An isoleucine on a loop of the target, touched by side chains from two different binder loops, marks the site studied here. The target is the receiver domain of a two-component response regulator from Zobellia, and the binder is a 125-residue nanobody. All structures and binding outcomes described here are computed, not measured.

Target sequence: MINTIVLVDDNNATNFIHETYLRRVNCAENILAFTMGQKAIDYLSNAEAFPELIFIDINMPTMDAWEFMDLYSELDPKLKINTRVILLTTSIIPSDADKMTKYREIKDMMYKPLNEEAIRGIMHEHFNLSF

Starting nanobody: QVQLVETGGGLVQPGGSLRLSCTASGFTVNDYTMNWVRQAPGKGLEWLSGIFPGIDTANYADSVKGRFTISRDNAKNTLYLQMNSLQPDDTAVYFCAKGQGFSLRLGTINTLDIWGQGTQVTVSS

Co-folded model of the target and the binder:
């Protein structure tokens, strides 16, 4: 079990579905959901310990994932060392595939909504945990 | 049955070219990341190239960038690897592999769930 997962998606229903599946897998102690990328950045800027996992929707109306990653990249690298960022999308396009390679902090991109199989796969691959 | 079958391996002289084919059964290659991986004698697995589902965008390992080209023929449900300027260090068993359905990540073998049996490529004078 990891300690904290952060969900960043402007759609409350998507955050609810993802939180529901994450709690069913029982893979994390805390799940924090944000509907605005800037509020997630503000949370991280004041945090003493970072989440181990951040899921970010690519297409958000006020701050897309790439704008989020620009701000995230400025945060203290010592605090980010154990954090995995995974992007979520409904479909891949060439510009997103290209931009993904520009940010070292991004560990994967996946189709949303995530299901329990995908969450178990993430836990196994990134954290060497089985559920 | 889900299956990947590689063909097109063989013996080639240094500087030569070879095209590998990988035909899929039981799933549509365009719905997943599709990848080429090799294993040189006495070495571990090396990811070489992958192509995204639904688009023609592909990524390559530095060791093969500019020499190898991955492509896909959706009508034949077949993946290709065009290998040019082959050198003795390219001698390996070459595998085709399918990415897990939830991941769009390229550049790792950790997300690959279905593998072919491999085809031998030998580069020797």
């Amino acid at each position: 079990m990891i300690n904290t997962i952060v969900l960043v998606d402007d759609n409350n229903a998507t955050n609810f579905i993802h939180e529901t599946y994450l709690r069913r897998v029982n893979c994390a102690e805390n799940i924090l959901a944000f509907t605005m990328g800037q509020k997630a950045i503000d949370y991280l800027s004041n945090a003493e310990a970072f989440p181990e996992l951040i899921f970010i929707d690519i297409n958000m109306p006020t701050m897309d994932a790439w704008e989020f990653m620009d701000l995230y990249s400025e945060l203290d690298p010592k605090l980010k060392i154990n954090t995995r960022v995974i992007l979520l999308t409904t479909s891949i396009i060439p510009s997103d595939a290209d931009k993904m390679t520009k940010y070292r902090e991004i560990k994967d991109m996946m189709y949303k909504p995530l299901n329990e199989e995908a969450i178990r796969g993430i836990m196994h691959e990134h954290f060497n945990l089985s559920f | 049955q889900v299956q990947l079958v590689e063909t097109g391996g063989g013996l080639v002289q240094p500087g030569g070219s070879l095209r590998l084919s990988c035909t899929a059964s039981g799933f549509t290659v365009n719905d997943y990341t599709m990848n080429w991986v090799r294993q040189a004698p006495g070495k571990g697995l090396e990811w070489l190239s992958g192509i995204f589902p639904g688009i023609d965008t592909a990524n390559y390992a530095d060791s093969v960038k500019g020499r190898f080209t991955i492509s896909r023929d959706n009508a034949k449900n077949t993946l290709y690897l065009q290998m040019n300027s082959l050198q003795p260090d390219d001698t390996a068993v070459y595998f085709c592999a399918k990415g897990q359905g939830f991941s769009l990540r390229l550049g790792t073998i950790n997300t690959l769930d279905i593998w072919g049996q491999g085809t031998q490529v030998t580069v020797s004078s």

Residues are numbered sequentially along each chain, not by an antibody scheme. That isoleucine, target Ile92, meets Phe52 and Ile55 of the binder's CDR2 loop and Leu104 of its CDR3 loop. Binder residues Phe102 to Arg105 lie along the target strand that runs from Asp108 to Tyr111. Each candidate is compared with the baseline, meaning the best design up to that point.

## Candidate 1: F102Y

Introducing F102Y into the binder raises its predicted affinity for the target. The tyrosine packs against target Met110 and Ala118 as the phenylalanine does, and gains a backbone-to-backbone hydrogen bond with target Tyr111. Since that bond does not involve the added hydroxyl, the benefit may come from how CDR3 settles against the strand. F102Y joins the baseline.

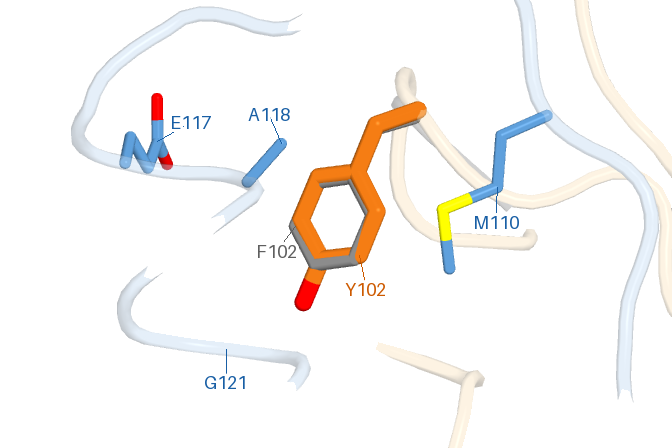
F102Y near target Met110, Glu117, Ala118 and Gly121, with the old side chain in gray, the new one in orange and target residues in blue. Here and below, any dashes link polar atoms that lie close in one sampled model; some don't hold up in repeat predictions, and the text doesn't count them.

## Candidate 2: F52I

The computed effect of F52I on binding is strongly unfavorable. In the baseline, the binder's Phe52 ring rests on target Ile92 and Ala97, whereas the isoleucine variant cannot be placed reliably on the target. A shorter, branched side chain probably cannot cover the same surface, and Phe52 stays.

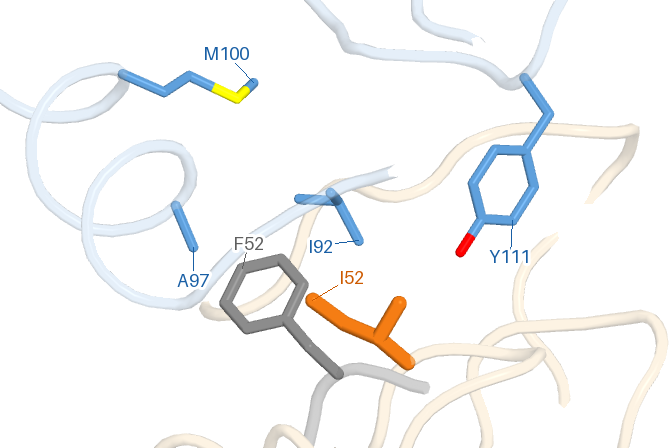
F52I beside target Ile92, Ala97, Met100 and Tyr111.

## Candidate 3: Y102W

Modelling suggests that Y102W leaves recognition of the target about the same. The larger ring keeps target Met110 and Ala118 and reaches Gly121, Ile122 and Glu125 on the helix, while binder Thr111 also meets Glu125. However, two backbone hydrogen bonds disappear, from this position to target Tyr111 and from binder Arg105 to target Asp108. Gains and losses appear to cancel, and the baseline keeps Tyr102.

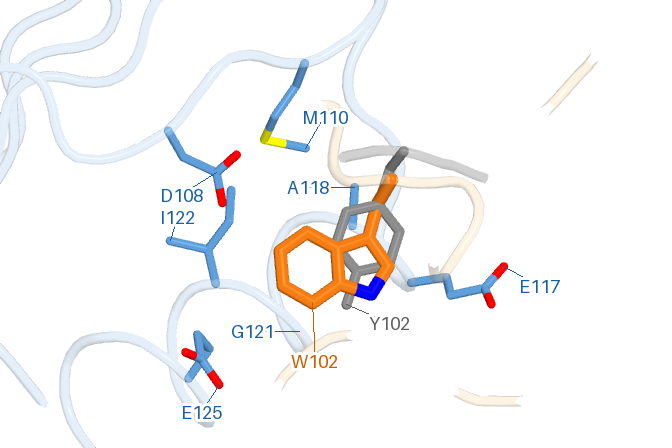
Y102W with target residues including Met110, Ala118, Gly121, Ile122 and Glu125.

## Candidate 4: F52L

Within the binder, the F52L change sharply decreases predicted affinity. Leucine still touches target Ile92 but gives up Ala97. Hydrophobic character alone seems insufficient where the phenylalanine ring spans both a loop and a helix of the target. The mutation is dropped.

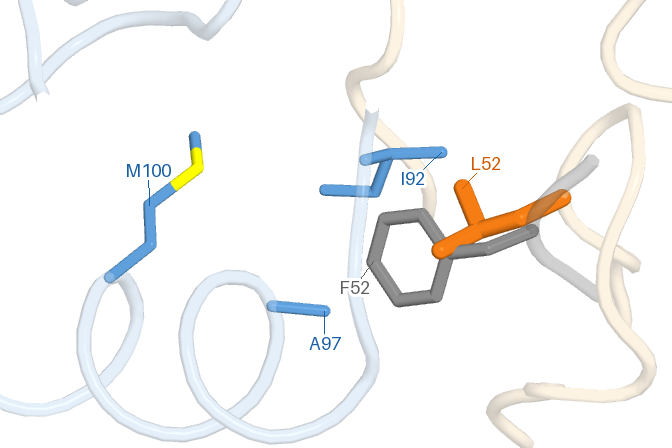
F52L next to target Ile92, Ala97 and Met100.

## Candidate 5: R105N

Relative to the baseline, R105N is expected to bind worse. Asparagine preserves this CDR3 position's hydrogen bonds to the target's Lys107 backbone and Asp108, but the short, neutral side chain loses the salt bridge to target Glu125. A new contact between binder Pro53 and target Tyr111 apparently does not compensate, so Arg105 remains.

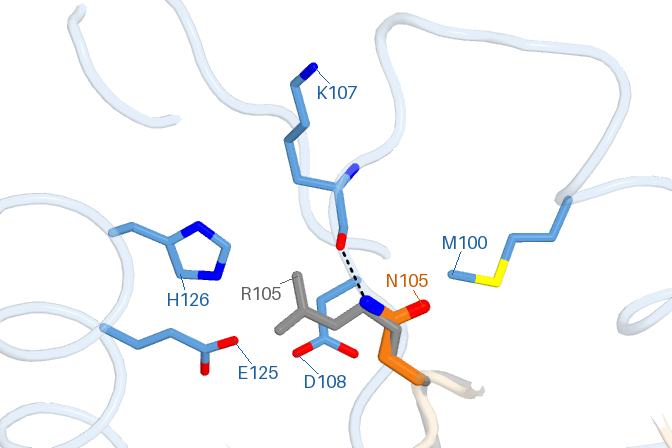
R105N among target Met100, Lys107, Asp108, Glu125 and His126.

## Candidate 6: F52S

For F52S, the predicted verdict is a large loss. The variant has no dependable bound arrangement, so its contacts cannot be described. Serine is small and polar, and presumably leaves bare the nonpolar surface of target Ile92 and Ala97 that the ring covers. The baseline is unchanged.

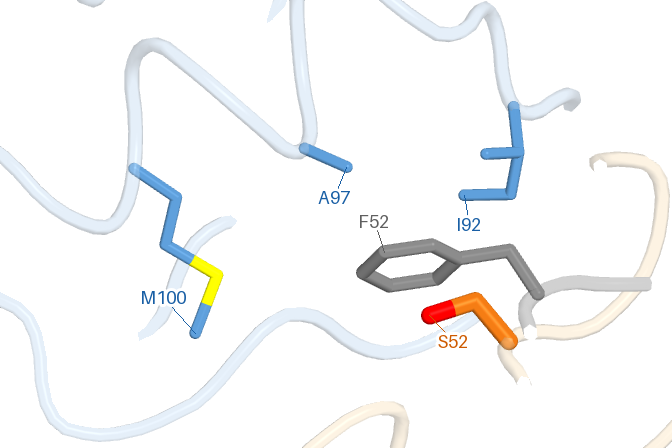
F52S facing target Ile92, Ala97 and Met100.

## Candidate 7: L104A

Introducing L104A greatly lowers the binder's modelled affinity. Leu104 sits at the center of the interface, contacting target Ile92, Met109, Met110 and Tyr111 and pairing its backbone with that of Met109. With alanine, the binder's placement becomes uncertain. Alanine could in principle make the same backbone bond, so lost side-chain packing is the likelier cause. Leu104 is retained.

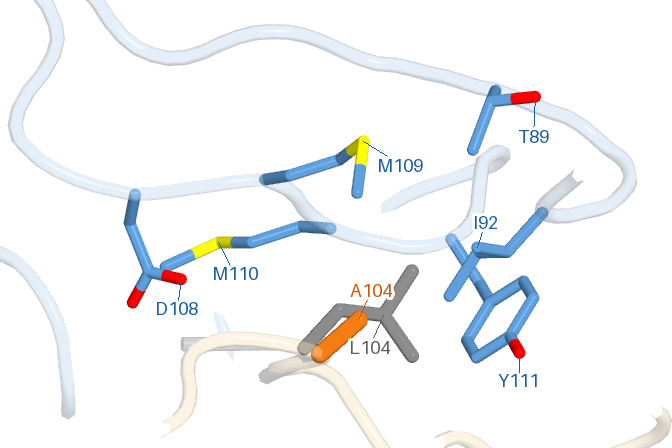
L104A with target Thr89, Ile92 and the strand from Asp108 to Tyr111.

## Candidate 8: N110L

The predicted effect of N110L on binding is unfavorable. Asn110 in the binder's CDR3 only grazes target Glu125, whereas leucine packs against it. The added contact may be a poor one, since a hydrocarbon side chain can shield a carboxylate from water without offering it a hydrogen bond. The baseline keeps Asn110.

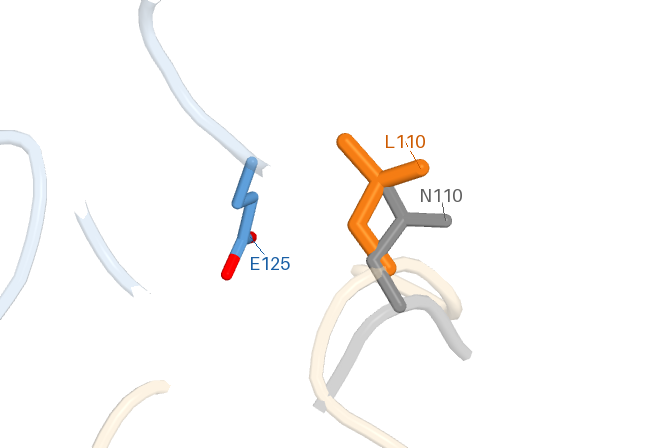
N110L beside target Glu125.

## Candidate 9: L104H

Modelling suggests that L104H severely hinders recognition of the target. Leucine's contacts with target Ile92 and Met109 to Tyr111 give way to a complex too uncertain to interpret. Histidine supplies bulk, but its flat, polar ring probably suits this largely nonpolar spot poorly. It is not carried forward.

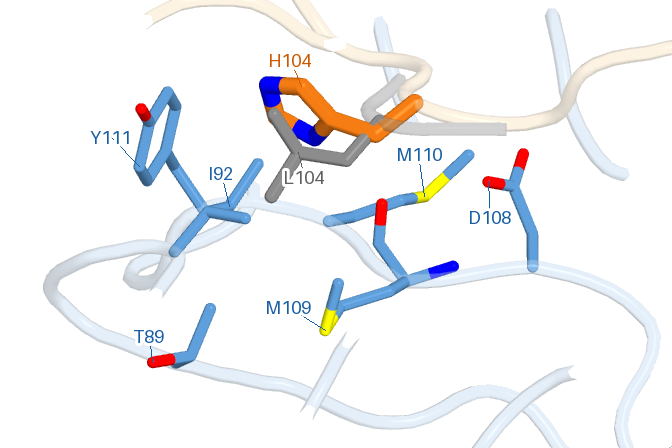
L104H near target Thr89, Ile92, Asp108, Met109, Met110 and Tyr111.

## Candidate 10: P53M

Within CDR2, the P53M change greatly decreases computed affinity. Binder Pro53 only brushes target Ile92 and Tyr111, yet the methionine variant has no well-defined position on the target. Such light contacts do not explain the loss. Proline may hold the loop in shape, or methionine may need more room than is available. Pro53 stays.

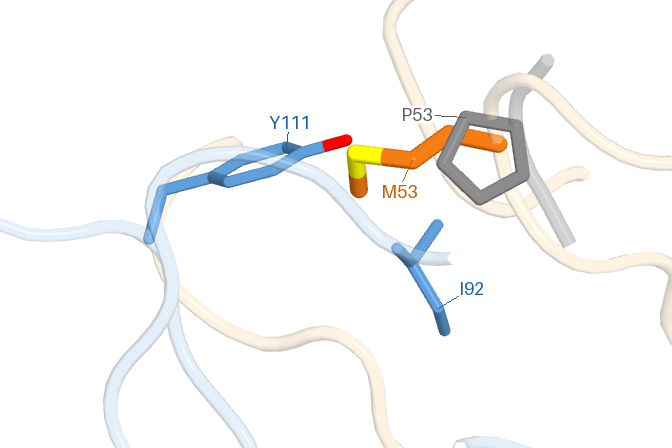
P53M next to target Ile92 and Tyr111.

## Candidate 11: F52M

Relative to the baseline, F52M is predicted to bind worse. Methionine loses the ring's contact with target Ile92 and scarcely reaches Ala97, and binder Leu104 also comes away from Ile92. The penalty is smaller than with leucine or isoleucine, perhaps because a flexible, unbranched chain is easier to accommodate. Phe52 is kept.

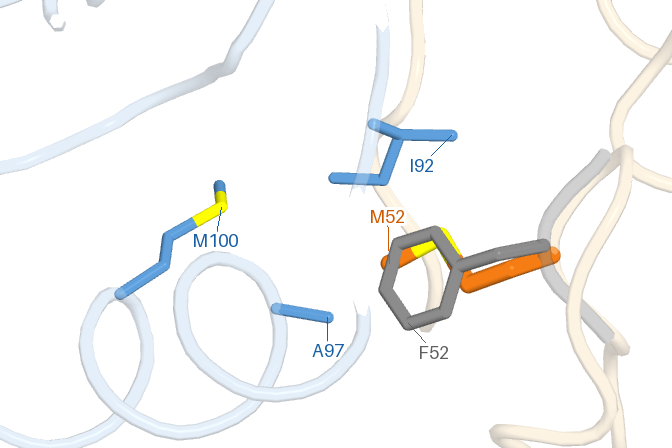
F52M with target Ile92, Ala97 and Met100.

## Candidate 12: F52N

For F52N, the computed verdict is a heavy loss, and no trustworthy complex emerges. As with serine, a smaller polar group is probably a poor partner for target Ile92 and Ala97, whose side chains cannot form hydrogen bonds. The baseline stands.

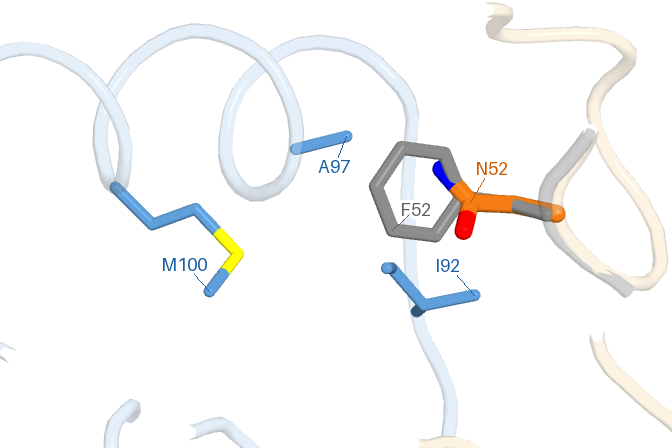
F52N laid onto the earlier design's pose, beside target Ile92, Ala97 and Met100.

## Candidate 13: L106P

Introducing L106P into CDR3 raises predicted affinity. Neither leucine nor proline makes consistent contact with the target here, but the interface shifts elsewhere. Binder Phe52 gains packing with target Met100, binder Tyr102 with target Gly121, and binder Arg105 with target Lys107, although the arginine loses its salt bridge to target Glu125.

Proline restricts the backbone and may favor a loop shape that seats these residues better. The result also suggests that the salt bridge is dispensable, so its loss may not fully explain R105N. L106P joins F102Y in the baseline.

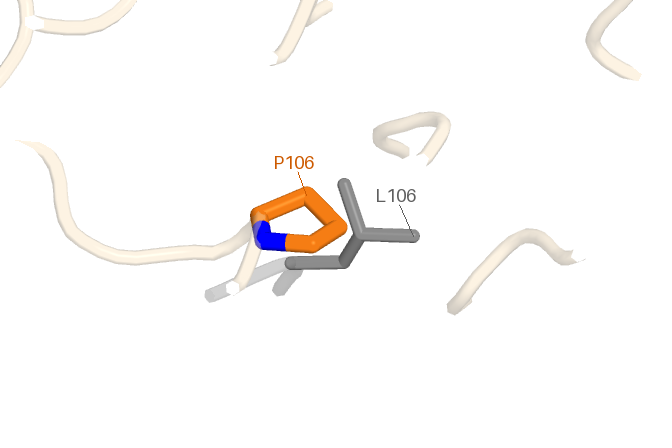
L106P, with no target residue close enough to be drawn.

## Candidate 14: I55Y

The modelled effect of I55Y on binding is strongly unfavorable. Binder Ile55 lies against target Ile92, Ile93 and Pro94, while the tyrosine variant finds no convincing fit. This nonpolar stretch appears to suit a compact aliphatic group better than a long ring with a polar tip. Ile55 remains.

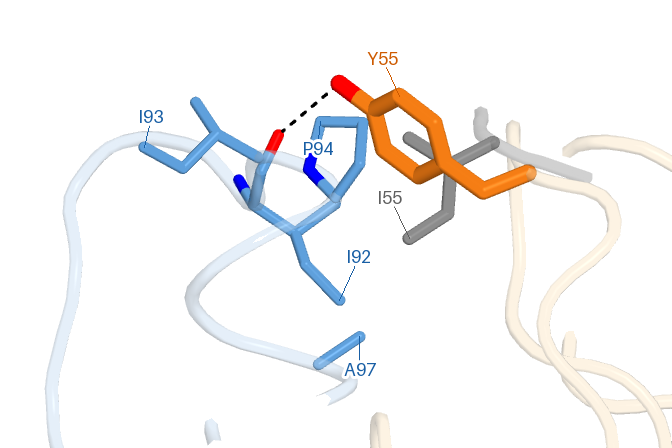
I55Y near target Ile92, Ile93, Pro94 and Ala97.

## Candidate 15: Y102M

Modelling suggests that Y102M hinders recognition of the target. Methionine keeps target Ala118 and picks up Tyr111, but loses Met110 and Gly121. All three aromatic residues tried here contact Met110, so a broad ring may be better at bridging the target's strand and helix. The baseline retains Tyr102.

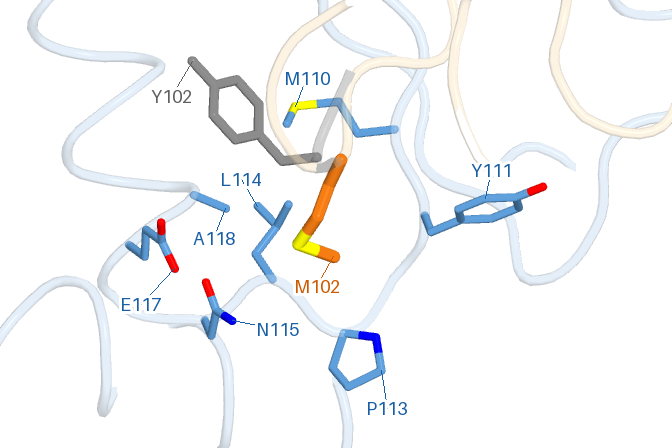
Y102M with target residues including Met110, Tyr111, Glu117 and Ala118.

## Candidate 16: S103T

Within the binder, the S103T change decreases expected affinity. Both serine and threonine form a hydrogen bond to target Asp108, so the contacts do not account for the difference. The extra methyl group may constrain CDR3 where it runs along the strand. Ser103 is kept.

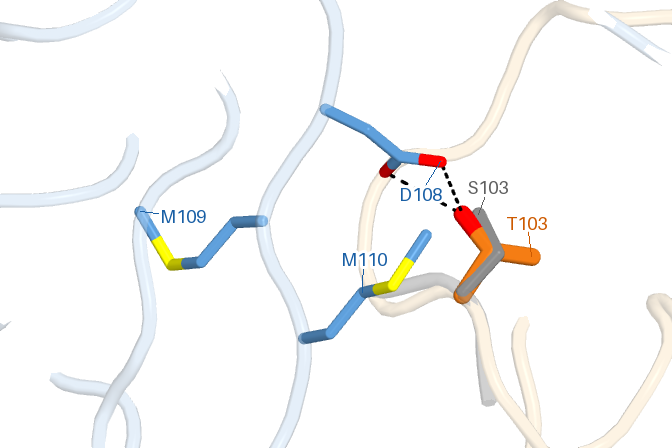
S103T alongside target Asp108, Met109 and Met110.

## Candidate 17: F52W

Relative to the baseline, F52W is predicted to bind better. Tryptophan keeps the contacts with target Ile92, Ala97 and Met100 and extends to Met109. In addition, binder Pro53 now packs against target Ile92, and binder Arg105 forms a hydrogen bond to the backbone of target Ile106.

A larger aromatic face plausibly covers this hydrophobic patch more fully, which fits the poorer results for every nonaromatic residue tried here. F52W enters the baseline.

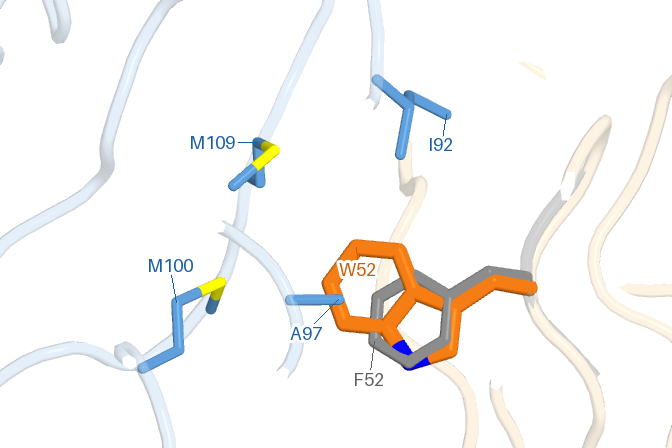
F52W among target Ile92, Ala97, Met100 and Met109.

## Candidate 18: N110H

For N110H, the predicted verdict is neutral. The binder's asparagine makes only glancing contact with target Glu125, and histidine has no lasting contact with the target at all. Giving up so marginal an interaction seems to cost little, and the baseline keeps Asn110.

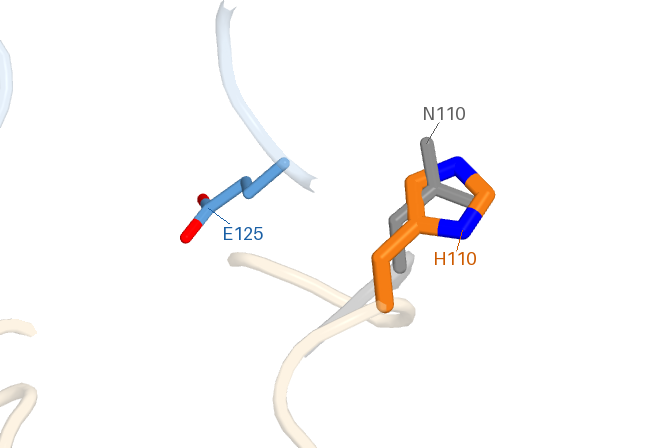
N110H near target Glu125.

## The best design and the target's preferences

The best design is candidate 17, which carries F52W+F102Y+L106P. It is predicted to bind far better than the starting nanobody, and its interface is modelled with confidence.

Final sequence: QVQLVETGGGLVQPGGSLRLSCTASGFTVNDYTMNWVRQAPGKGLEWLSGIWPGIDTANYADSVKGRFTISRDNAKNTLYLQMNSLQPDDTAVYFCAKGQGYSLRPGTINTLDIWGQGTQVTVSS

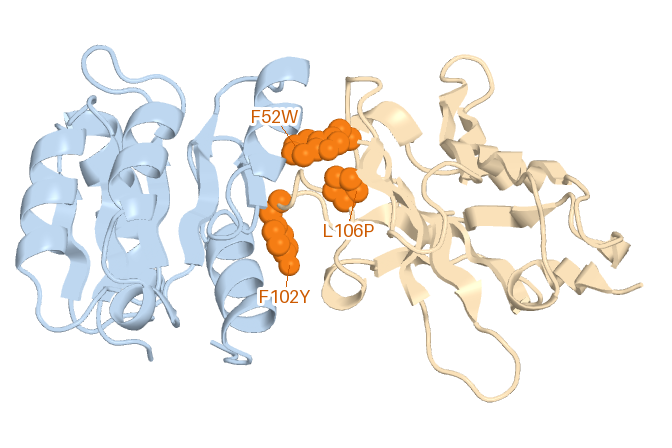
The final complex, with the target in pale blue, the binder in pale orange and the side chains of F52W+F102Y+L106P as orange spheres.

The predictions favor a binder that surrounds target Ile92 with nonpolar side chains. Binder position 52 calls for a large aromatic ring, best supplied by tryptophan, which also reaches target Ala97, Met100 and Met109. Binder Pro53, Ile55 and Leu104 complete this cluster, and every replacement tried for them brings a large predicted loss.

Along the target strand, the models favor binder Leu104 pairing its backbone with target Met109, while binder Ser103 and Arg105 both form hydrogen bonds to target Asp108. Tyrosine or tryptophan at binder position 102 bridges target Met110 and the helix carrying Ala118. Proline is preferred to leucine at binder position 106, probably for its effect on loop shape.

Within the binder, the predictions argue against nonaromatic residues at 52, methionine at 53 or 102, tyrosine at 55, threonine at 103, a small or polar residue at 104, and asparagine at 105. They also disfavor leucine at binder position 110, beside target Glu125. Added contact is no guarantee of better predicted binding, and it appears to help most when it matches the target's local chemistry.